Designing a minibinder for an Actinomycetota pyridoxamine 5'-phosphate oxidase N-terminal domain-containing protein

Our target is a pyridoxamine 5'-phosphate oxidase N-terminal domain-containing protein from Actinomycetota.

Here is its sequence: MTEPLPANVRAFVEAQPVGILATTRPDGSIRQSLVYHVLDGDRIEISTLGSRAKARDVARIGRASYCVPAHERPFASVTLEGPARIVTEGAGAITTALFGKIFGTPPDPPLTDEAVAAMDRVILELTVARAYGASYLPED

And here is the starting binder: NLVESLDEAISEIEEEGPSSSAQVKSFENFEKYIDEAEEEGINTEELGLEFLEKANETVKEYLENQ

Folding the sequences together gives this model.
Amino acid sequence: MTEPLPANVRAFVEAQPVGILATTRPDGSIRQSLVYHVLDGDRIEISTLGSRAKARDVARIGRASYCVPAHERPFASVTLEGPARIVTEGAGAITTALFGKIFGTPPDPPLTDEAVAAMDRVILELTVARAYGASYLPED
Amino acid sequence: NLVESLDEAISEIEEEGPSSSAQVKSFENFEKYIDEAEEEGINTEELGLEFLEKANETVKEYLENQ
């Protein structure tokens, strides 16, 4: 049974726009990629193209590690690890939510699964099994 | 260069506003530039933050001028 993220970790991850995704290359070395995310439950959702290397790494290995740093004071970071997979069902809604976060307004009309599939756009979904916290504790 | 790449990624928003097609085009253009930056060994964290800031500002300016 997956434990929910603590509230302070959840709030921190939701507040940050970007992170560094670590995936495993075919030769076993680590690939790091800048990505934008939304958090849904205990899942990190990243919209990307299915042909891109990070997506192929995840499709092959089924795991990822994701570091979410703060870019301003107080500096902190959280690392999220777990199983990862490539998802197409629901990709329109998730990409719509992600673009709302990036652009400050959601796409109008909302993106559909059919529209994003036509562009080879998929969701890289990380289910958080472990979270490693920062040295800074959030306050009220 | 990097400045021209960010300007190109945002141009659809400047011209059309934040329609679904403009947002897709903008994000995918940025994804292309980030891939090129990574292959050249350029630090991409700052680019990701600059794109976010520029995209948000451009949308706000467009909406304010309608």
């Amino acid at each position: 049974m997956t434990e929910p993220l603590p509230a302070n970790v959840r709030a921190f991850v939701e507040a940050q726009p970007v992170g560094i995704l670590a995936t495993t290359r075919p030769d076993g070395s680590i690939r790091q990629s800048l990505v934008y995310h939304v958090l849904d439950g205990d899942r990190i959702e990243i919209s990307t193209l299915g042909s891109r290397a990070k997506a192929r790494d995840v499709a092959r290995i089924g795991r990822a590690s994701y570091c979410v740093p703060a870019h301003e004071r107080p500096f902190a970071s959280v690392t999220l690890e777990g199983p990862a997979r490539i998802v197409t069902e629901g990709a329109g809604a998730i990409t719509t939510a992600l673009f709302g976060k990036i652009f400050g307004t959601p796409p109008d009309p909302p993106l559909t699964d059919e529209a994003v599939a036509a562009m080879d756009r998929v969701i890289l979904e990380l289910t958080v099994a472990r979270a490693y916290g920062a040295s800074y504790l959030p306050e009220d | 260069n990097l400045v021209e790449s960010l300007d190109e990624a945002i141009s659809e928003i400047e011209e059309e506003g934040p329609s679904s097609s403009a947002q897709v085009k903008s994000f995918e253009n940025f994804e292309k530039y980030i891939d090129e930056a990574e292959e050249e060994g350029i630090n991409t964290e700052e680019l990701g933050l600059e794109f976010l800031e520029k995209a948000n500002e451009t949308v706000k300016e467009y909406l304010e001028n309608q």

All structures and binding effects here are model predictions, and experiments might show otherwise.

We begin with p.Asn56Gln, in the binder's third helix, and this candidate ranks higher than the starting design. Asparagine only grazes the target's Ile102, Phe103 and Gly104. Glutamine, one methylene longer, settles against them and hydrogen-bonds to the backbone of target Lys101 and Ile102. That extra reach probably explains the gain, although neighboring contacts also shift, with binder Phe27 now meeting Phe103. We keep the mutation, and this design becomes the incumbent, our best so far.

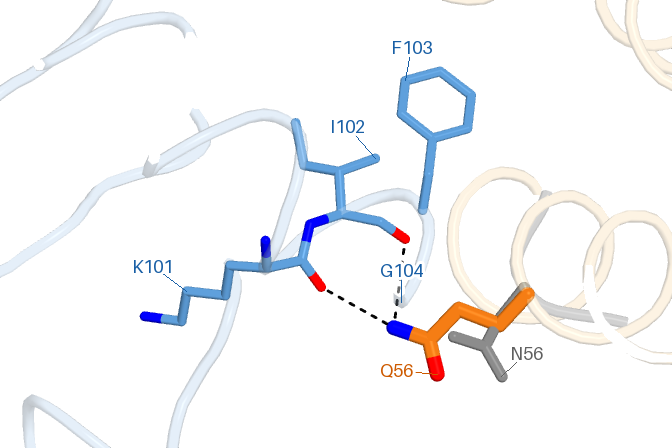
The p.Asn56Gln site beside target Lys101 through Gly104, with the old side chain gray, the new one orange and target residues blue. In every panel, a dashed line is a polar contact in that particular model; the text follows the consensus of the predictions, so the two can differ.

The next candidate combines p.Ser20Pro, p.Leu52Arg and p.Leu63Arg, and it is superior by the score. In the second helix, Pro20 trades serine's hydrogen bonds to the target backbone for packing against the loop of Pro107, Asp108 and Pro109. In the third, binder Arg52 keeps leucine's contact with target Pro17, exchanges Tyr36 for Ile102, and hydrogen-bonds to the Lys101 backbone. Arg63 bonds to target Thr105, where leucine had no lasting partner. Long polar side chains seem to suit this edge of the site, but we cannot divide the credit. All three mutations go into the new incumbent.

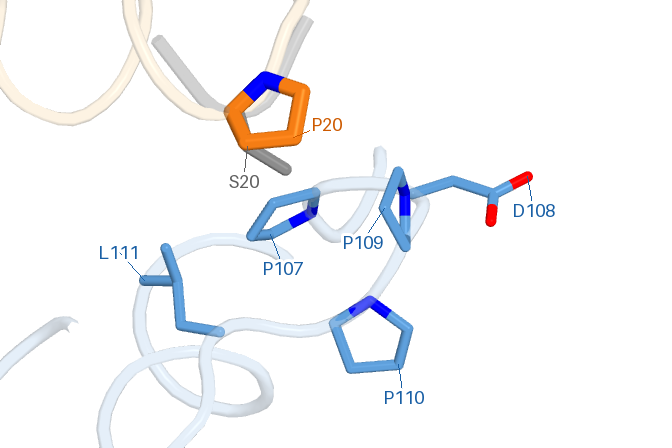
The p.Ser20Pro site beside target Pro107 through Leu111.

Now consider p.Gln23Met, in the second helix, which leaves predicted binding about the same. Glutamine lies against target Phe99, Phe103 and Pro107 and hydrogen-bonds to the Thr105 backbone. Methionine gives up that bond but adds packing on Thr105 and Pro106. The exchange looks roughly even, and the incumbent stays.

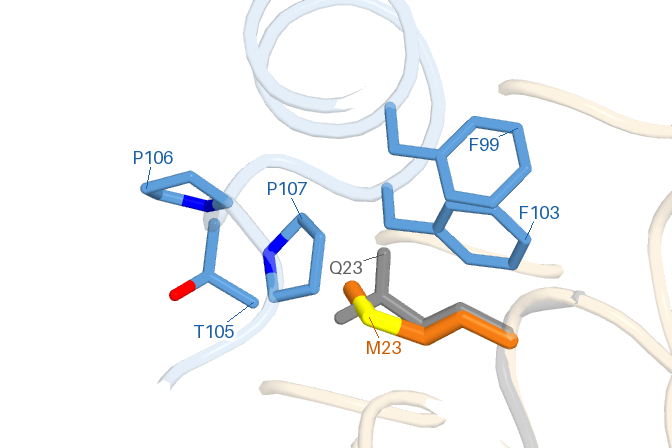
The p.Gln23Met site with target Phe99, Phe103, Thr105, Pro106 and Pro107.

With p.Ile13Leu, in the first helix, the ranking hardly moves. Both isomers rest against target Phe103, so this contact apparently accepts either branching pattern. We keep isoleucine.

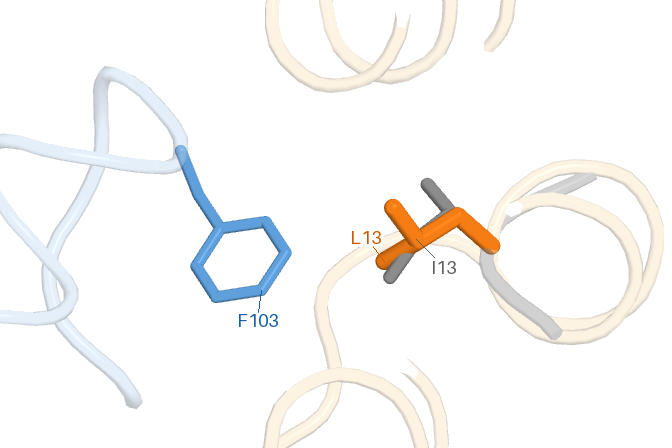
The p.Ile13Leu site next to target Phe103.

The mutation p.Phe51Lys, in the third helix, is predicted to diminish binding sharply. Phenylalanine sits against the target's Ile102 and Phe103, whereas the lysine candidate cannot be placed reliably on the target. We have no new contacts to inspect, but a charge is probably costly in such nonpolar surroundings. The incumbent holds.

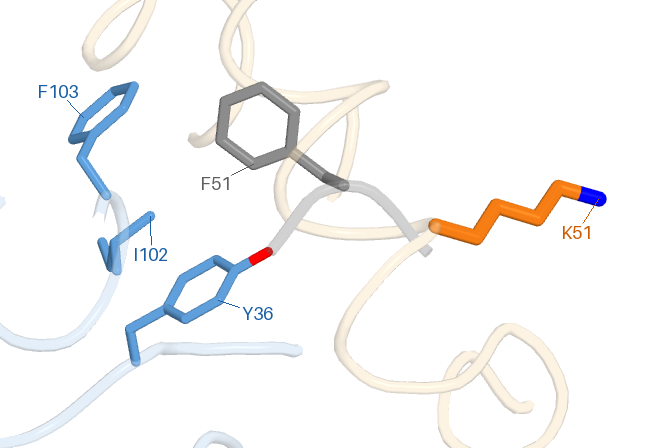
The p.Phe51Lys variant overlaid on the incumbent's pose, near target Tyr36, Ile102 and Phe103.

Next come p.Gly48Asn, p.Ala55Met and p.Arg63Gly, all in the third helix, and together they rank lower. Asn48 retains glycine's backbone hydrogen bond to target Tyr36 and adds packing on Val18 and Tyr36. Met55 touches target Phe103, as alanine does. Gly63 loses arginine's hold on Thr105, and glycine generally destabilizes helices. Elsewhere, binder Ile34 and Thr44 lose target Leu34, and Phe30 loses Tyr36. The larger side chains may be disturbing the fit, but no single mutation can be blamed. We take none forward.

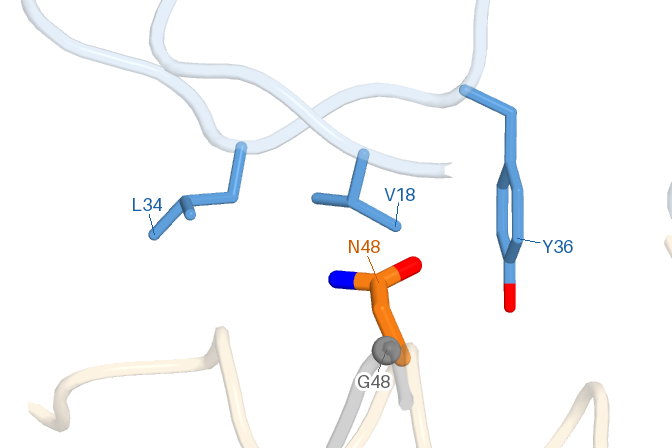
The p.Gly48Asn site among target Val18, Leu34 and Tyr36.

A candidate carrying p.Asn1Ser, p.Gln23Met and p.Lys32Glu comes out level with the incumbent. The binder's first residue stays clear of the target in either form. Met23 again trades a hydrogen bond for wider packing. Binder Glu32 could complement the charge of the target's Arg52, but only brushes it. The result matches p.Gln23Met alone, and we set it aside.

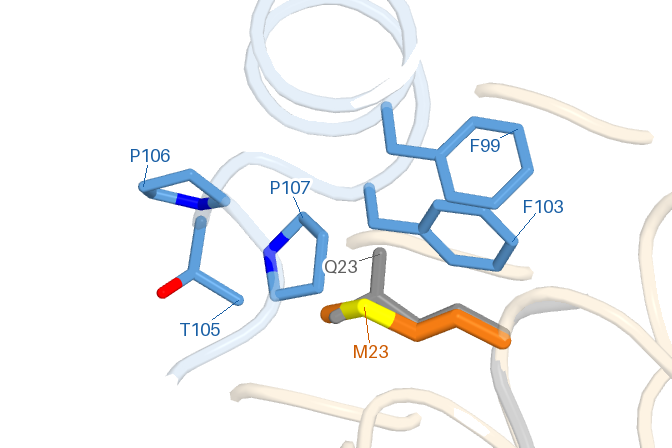
The p.Gln23Met site in this combination, with target Phe99, Phe103 and Thr105 through Pro107.

When p.Ile34Leu, p.Arg52Ser and p.Ala55His arrive together, predicted binding is much weaker. In the incumbent, binder Ile34 touches target Leu34, binder Arg52 spans Pro17, Ile102 and the Lys101 backbone, and Ala55 lies against Phe103. The candidate has no trustworthy placement, so we can only infer that serine may be too short to replace arginine, or histidine too bulky and polar beside Phe103. All three are dropped.

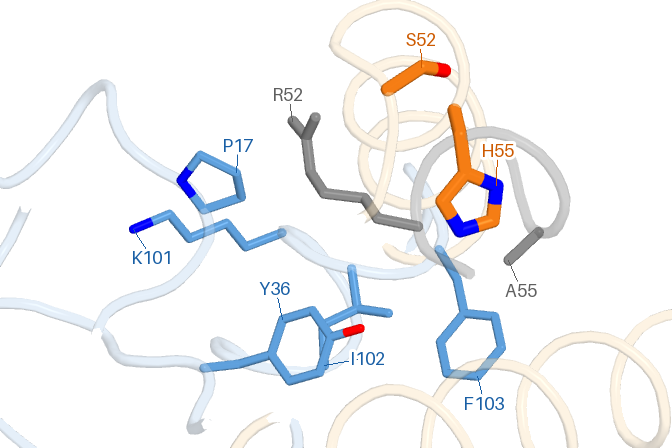
The p.Arg52Ser and p.Ala55His sites overlaid on the incumbent's pose, near target Pro17, Tyr36 and Lys101 through Phe103.

We turn to p.Glu12Ala, which makes no real difference to the score. Neither side chain at this first-helix position keeps contact with the target, so removing the charge presumably matters little. Glutamate remains.

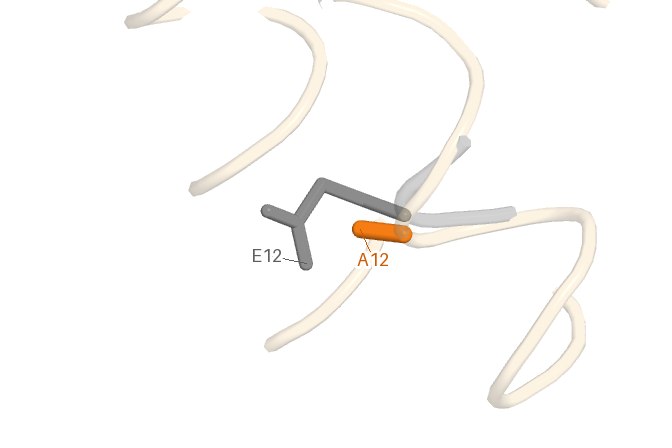
The p.Glu12Ala site, with no target residue near enough to draw.

For p.Tyr33Leu, predicted binding is essentially unchanged. Although the position lies in the second helix, close to residues that meet the target, neither tyrosine nor leucine makes steady contact itself. The incumbent keeps its tyrosine.

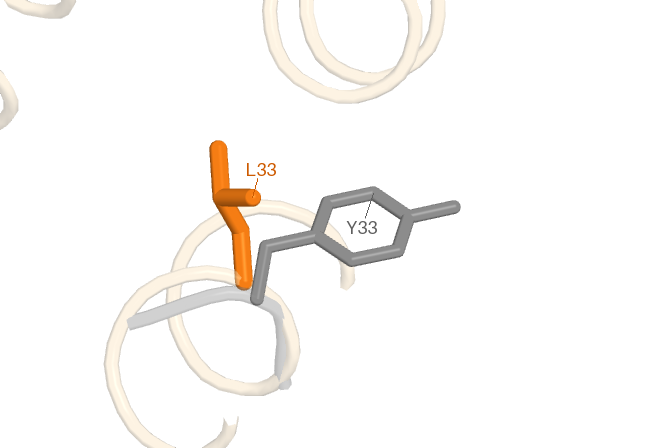
The p.Tyr33Leu site, with no target residue within drawing range.

The combination of p.Thr44Phe, p.Gly48Leu and p.Phe51Val is far inferior by the score. Along the incumbent's third helix, Thr44 touches target Leu34, the Gly48 backbone bonds to Tyr36, and Phe51 covers Ile102 and Phe103. No dependable arrangement emerges for the candidate. Added bulk at 44 and 48 might prevent a close approach, while valine might leave a gap at 51. We cannot separate these possibilities, and we discard the set.

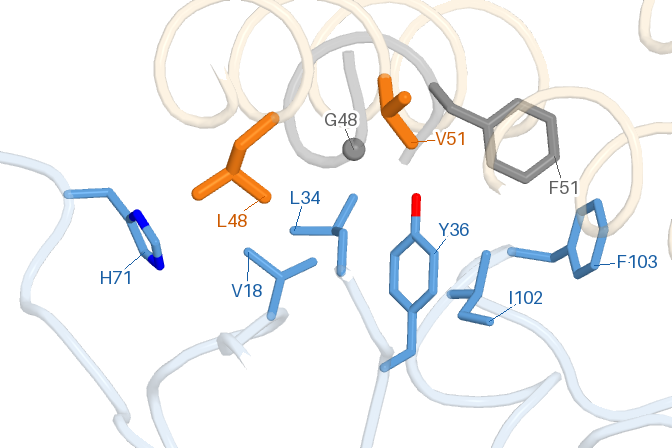
The p.Gly48Leu and p.Phe51Val sites overlaid on the incumbent's pose, near target Val18, Leu34, Tyr36, His71, Ile102 and Phe103.

What about p.Phe51Ile? It ranks alongside the incumbent. Isoleucine loses phenylalanine's contacts with target Ile102 and Phe103 and only skims Tyr36. However, binder Phe30 switches from Tyr36 to Phe103, and Ile34 picks up Tyr36, which may compensate, even as Glu28 loses its salt bridge to target Arg121. Set beside the lysine result, this suggests that nonpolar character matters more here than an aromatic ring. With nothing gained, Phe51 stays.

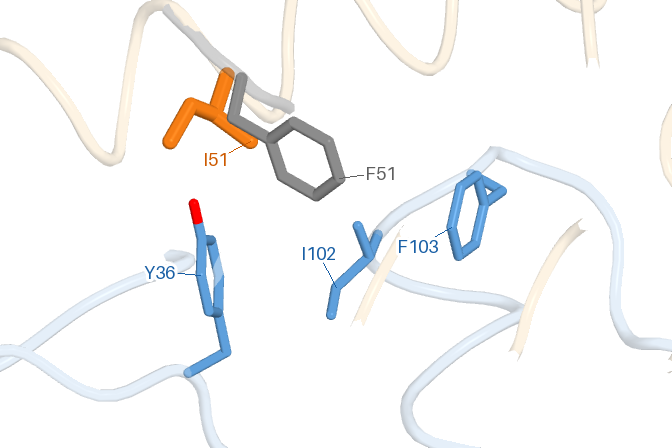
The p.Phe51Ile site near target Tyr36, Ile102 and Phe103.

Taken together, p.Glu38Lys, p.Glu45Phe and p.Ala55Ser neither boost nor diminish predicted binding appreciably. Binder residue 38 moves its hydrogen bond from the backbone of target Leu34 to that of Gln32. Phe45 abandons glutamate's bond to target His71 and instead rests on Val18, Leu34 and Pro69. Ser55, still small, keeps the Phe103 contact. These look like exchanges of similar value, though opposing effects could be canceling. The incumbent is unchanged.

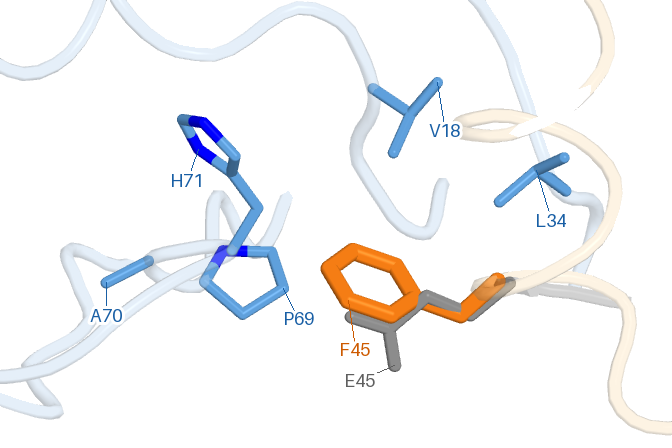
The p.Glu45Phe site with target Val18, Leu34 and Pro69 through His71.

Then we have p.Val59Met, in the third helix, and the score is comparable. Valine touches target Thr105, and the longer methionine reaches Phe103 as well. Meanwhile, binder Pro18 and Arg63 stop packing on Thr105, though Pro18 gains a backbone hydrogen bond with Asp108. Contacts seem to be redistributed without net benefit, so we retain valine.

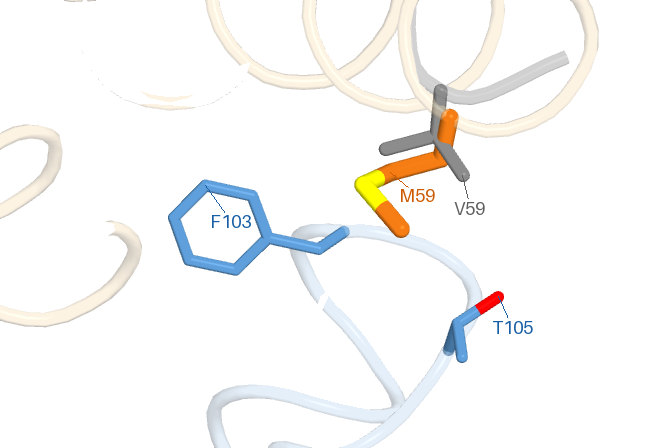
The p.Val59Met site beside target Phe103 and Thr105.

The candidate with p.Gln23Leu ranks neither clearly higher nor lower. Leucine preserves the packing on target Phe99, Phe103 and Pro107 but cannot make glutamine's hydrogen bond to Thr105. Since methionine is also tolerated, filling this space probably matters more than that bond. Gln23 remains.

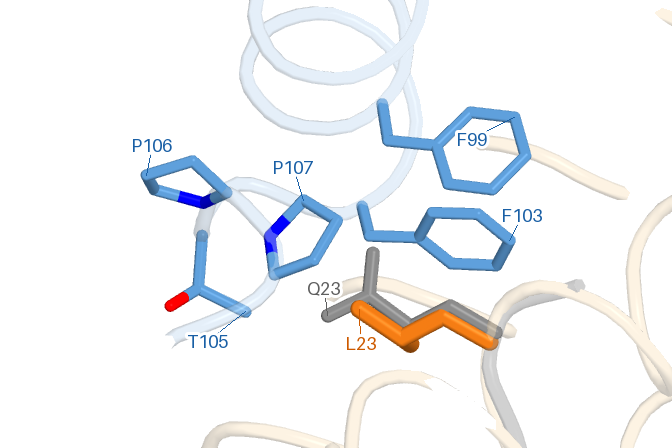
The p.Gln23Leu site among target Phe99, Phe103 and Thr105 through Pro107.

With p.Gln56Arg, predicted binding is about as strong as the incumbent's. Arginine preserves the hydrogen bonds to the backbone of target Lys101 and Ile102 and the packing on Phe103 and Gly104, although it no longer packs on Ile102. A donor with enough reach seems to be what counts, with no evident benefit from the charge. We keep glutamine.

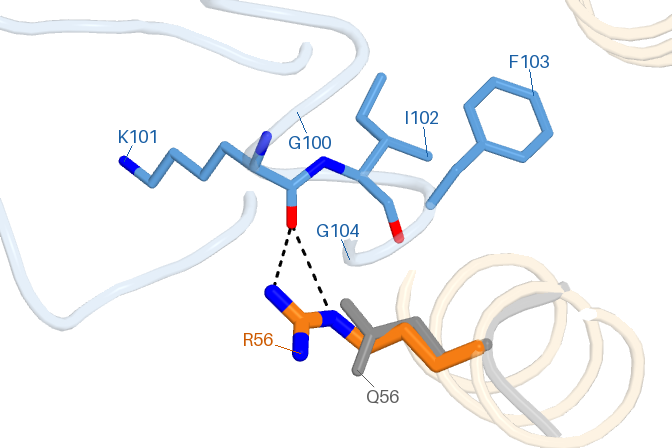
The p.Gln56Arg site beside target Gly100 through Gly104.

The best design overall is therefore the second candidate, carrying p.Ser20Pro, p.Leu52Arg, p.Asn56Gln and p.Leu63Arg. It ranks higher than the start, and its interface is predicted with confidence.

Its sequence is: NLVESLDEAISEIEEEGPSPSAQVKSFENFEKYIDEAEEEGINTEELGLEFREKAQETVKEYRENQ

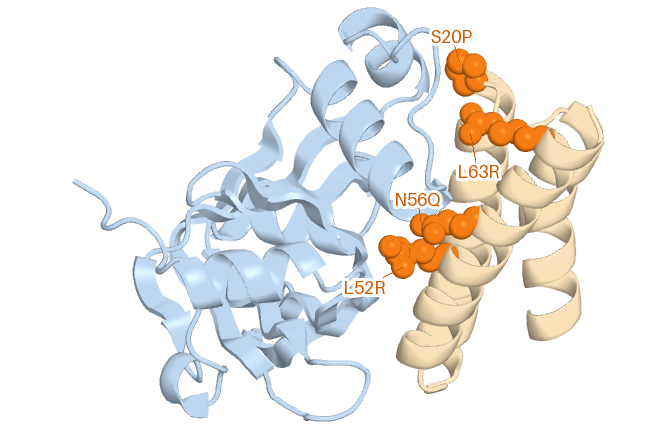
The whole final complex, with the target pale blue, the binder pale orange and side chains that differ from the start as orange spheres.

So what does this target want? The predictions favor a largely nonpolar surface around its Phe99, Ile102 and Phe103, supplied by binder Ile13, Phe27, Phe51 and Ala55, with Phe27 and Phe30 also meeting target Tyr36. Position 51 accepts phenylalanine or isoleucine, and position 23 accepts glutamine, methionine or leucine.

Around that center, they favor long hydrogen-bond donors. The clearest case is binder position 56, where glutamine or arginine reaches the backbone of target Lys101 and Ile102. Binder Arg52 and Arg63, along with Pro20 against the target's proline-rich loop, are supported as a group. Binder Glu28, Glu31 and Asp35 provide salt bridges to the target's Arg52 and Arg121, although no mutation tests them directly.

The predictions argue most clearly against lysine at binder position 51. More tentatively, they favor keeping glycine at 48 and a small residue at 55, and avoiding drastic shortening at 52 or 63, since that evidence comes from combined mutations. Changes away from the interface, as at 12 and 33, offer no predicted gain.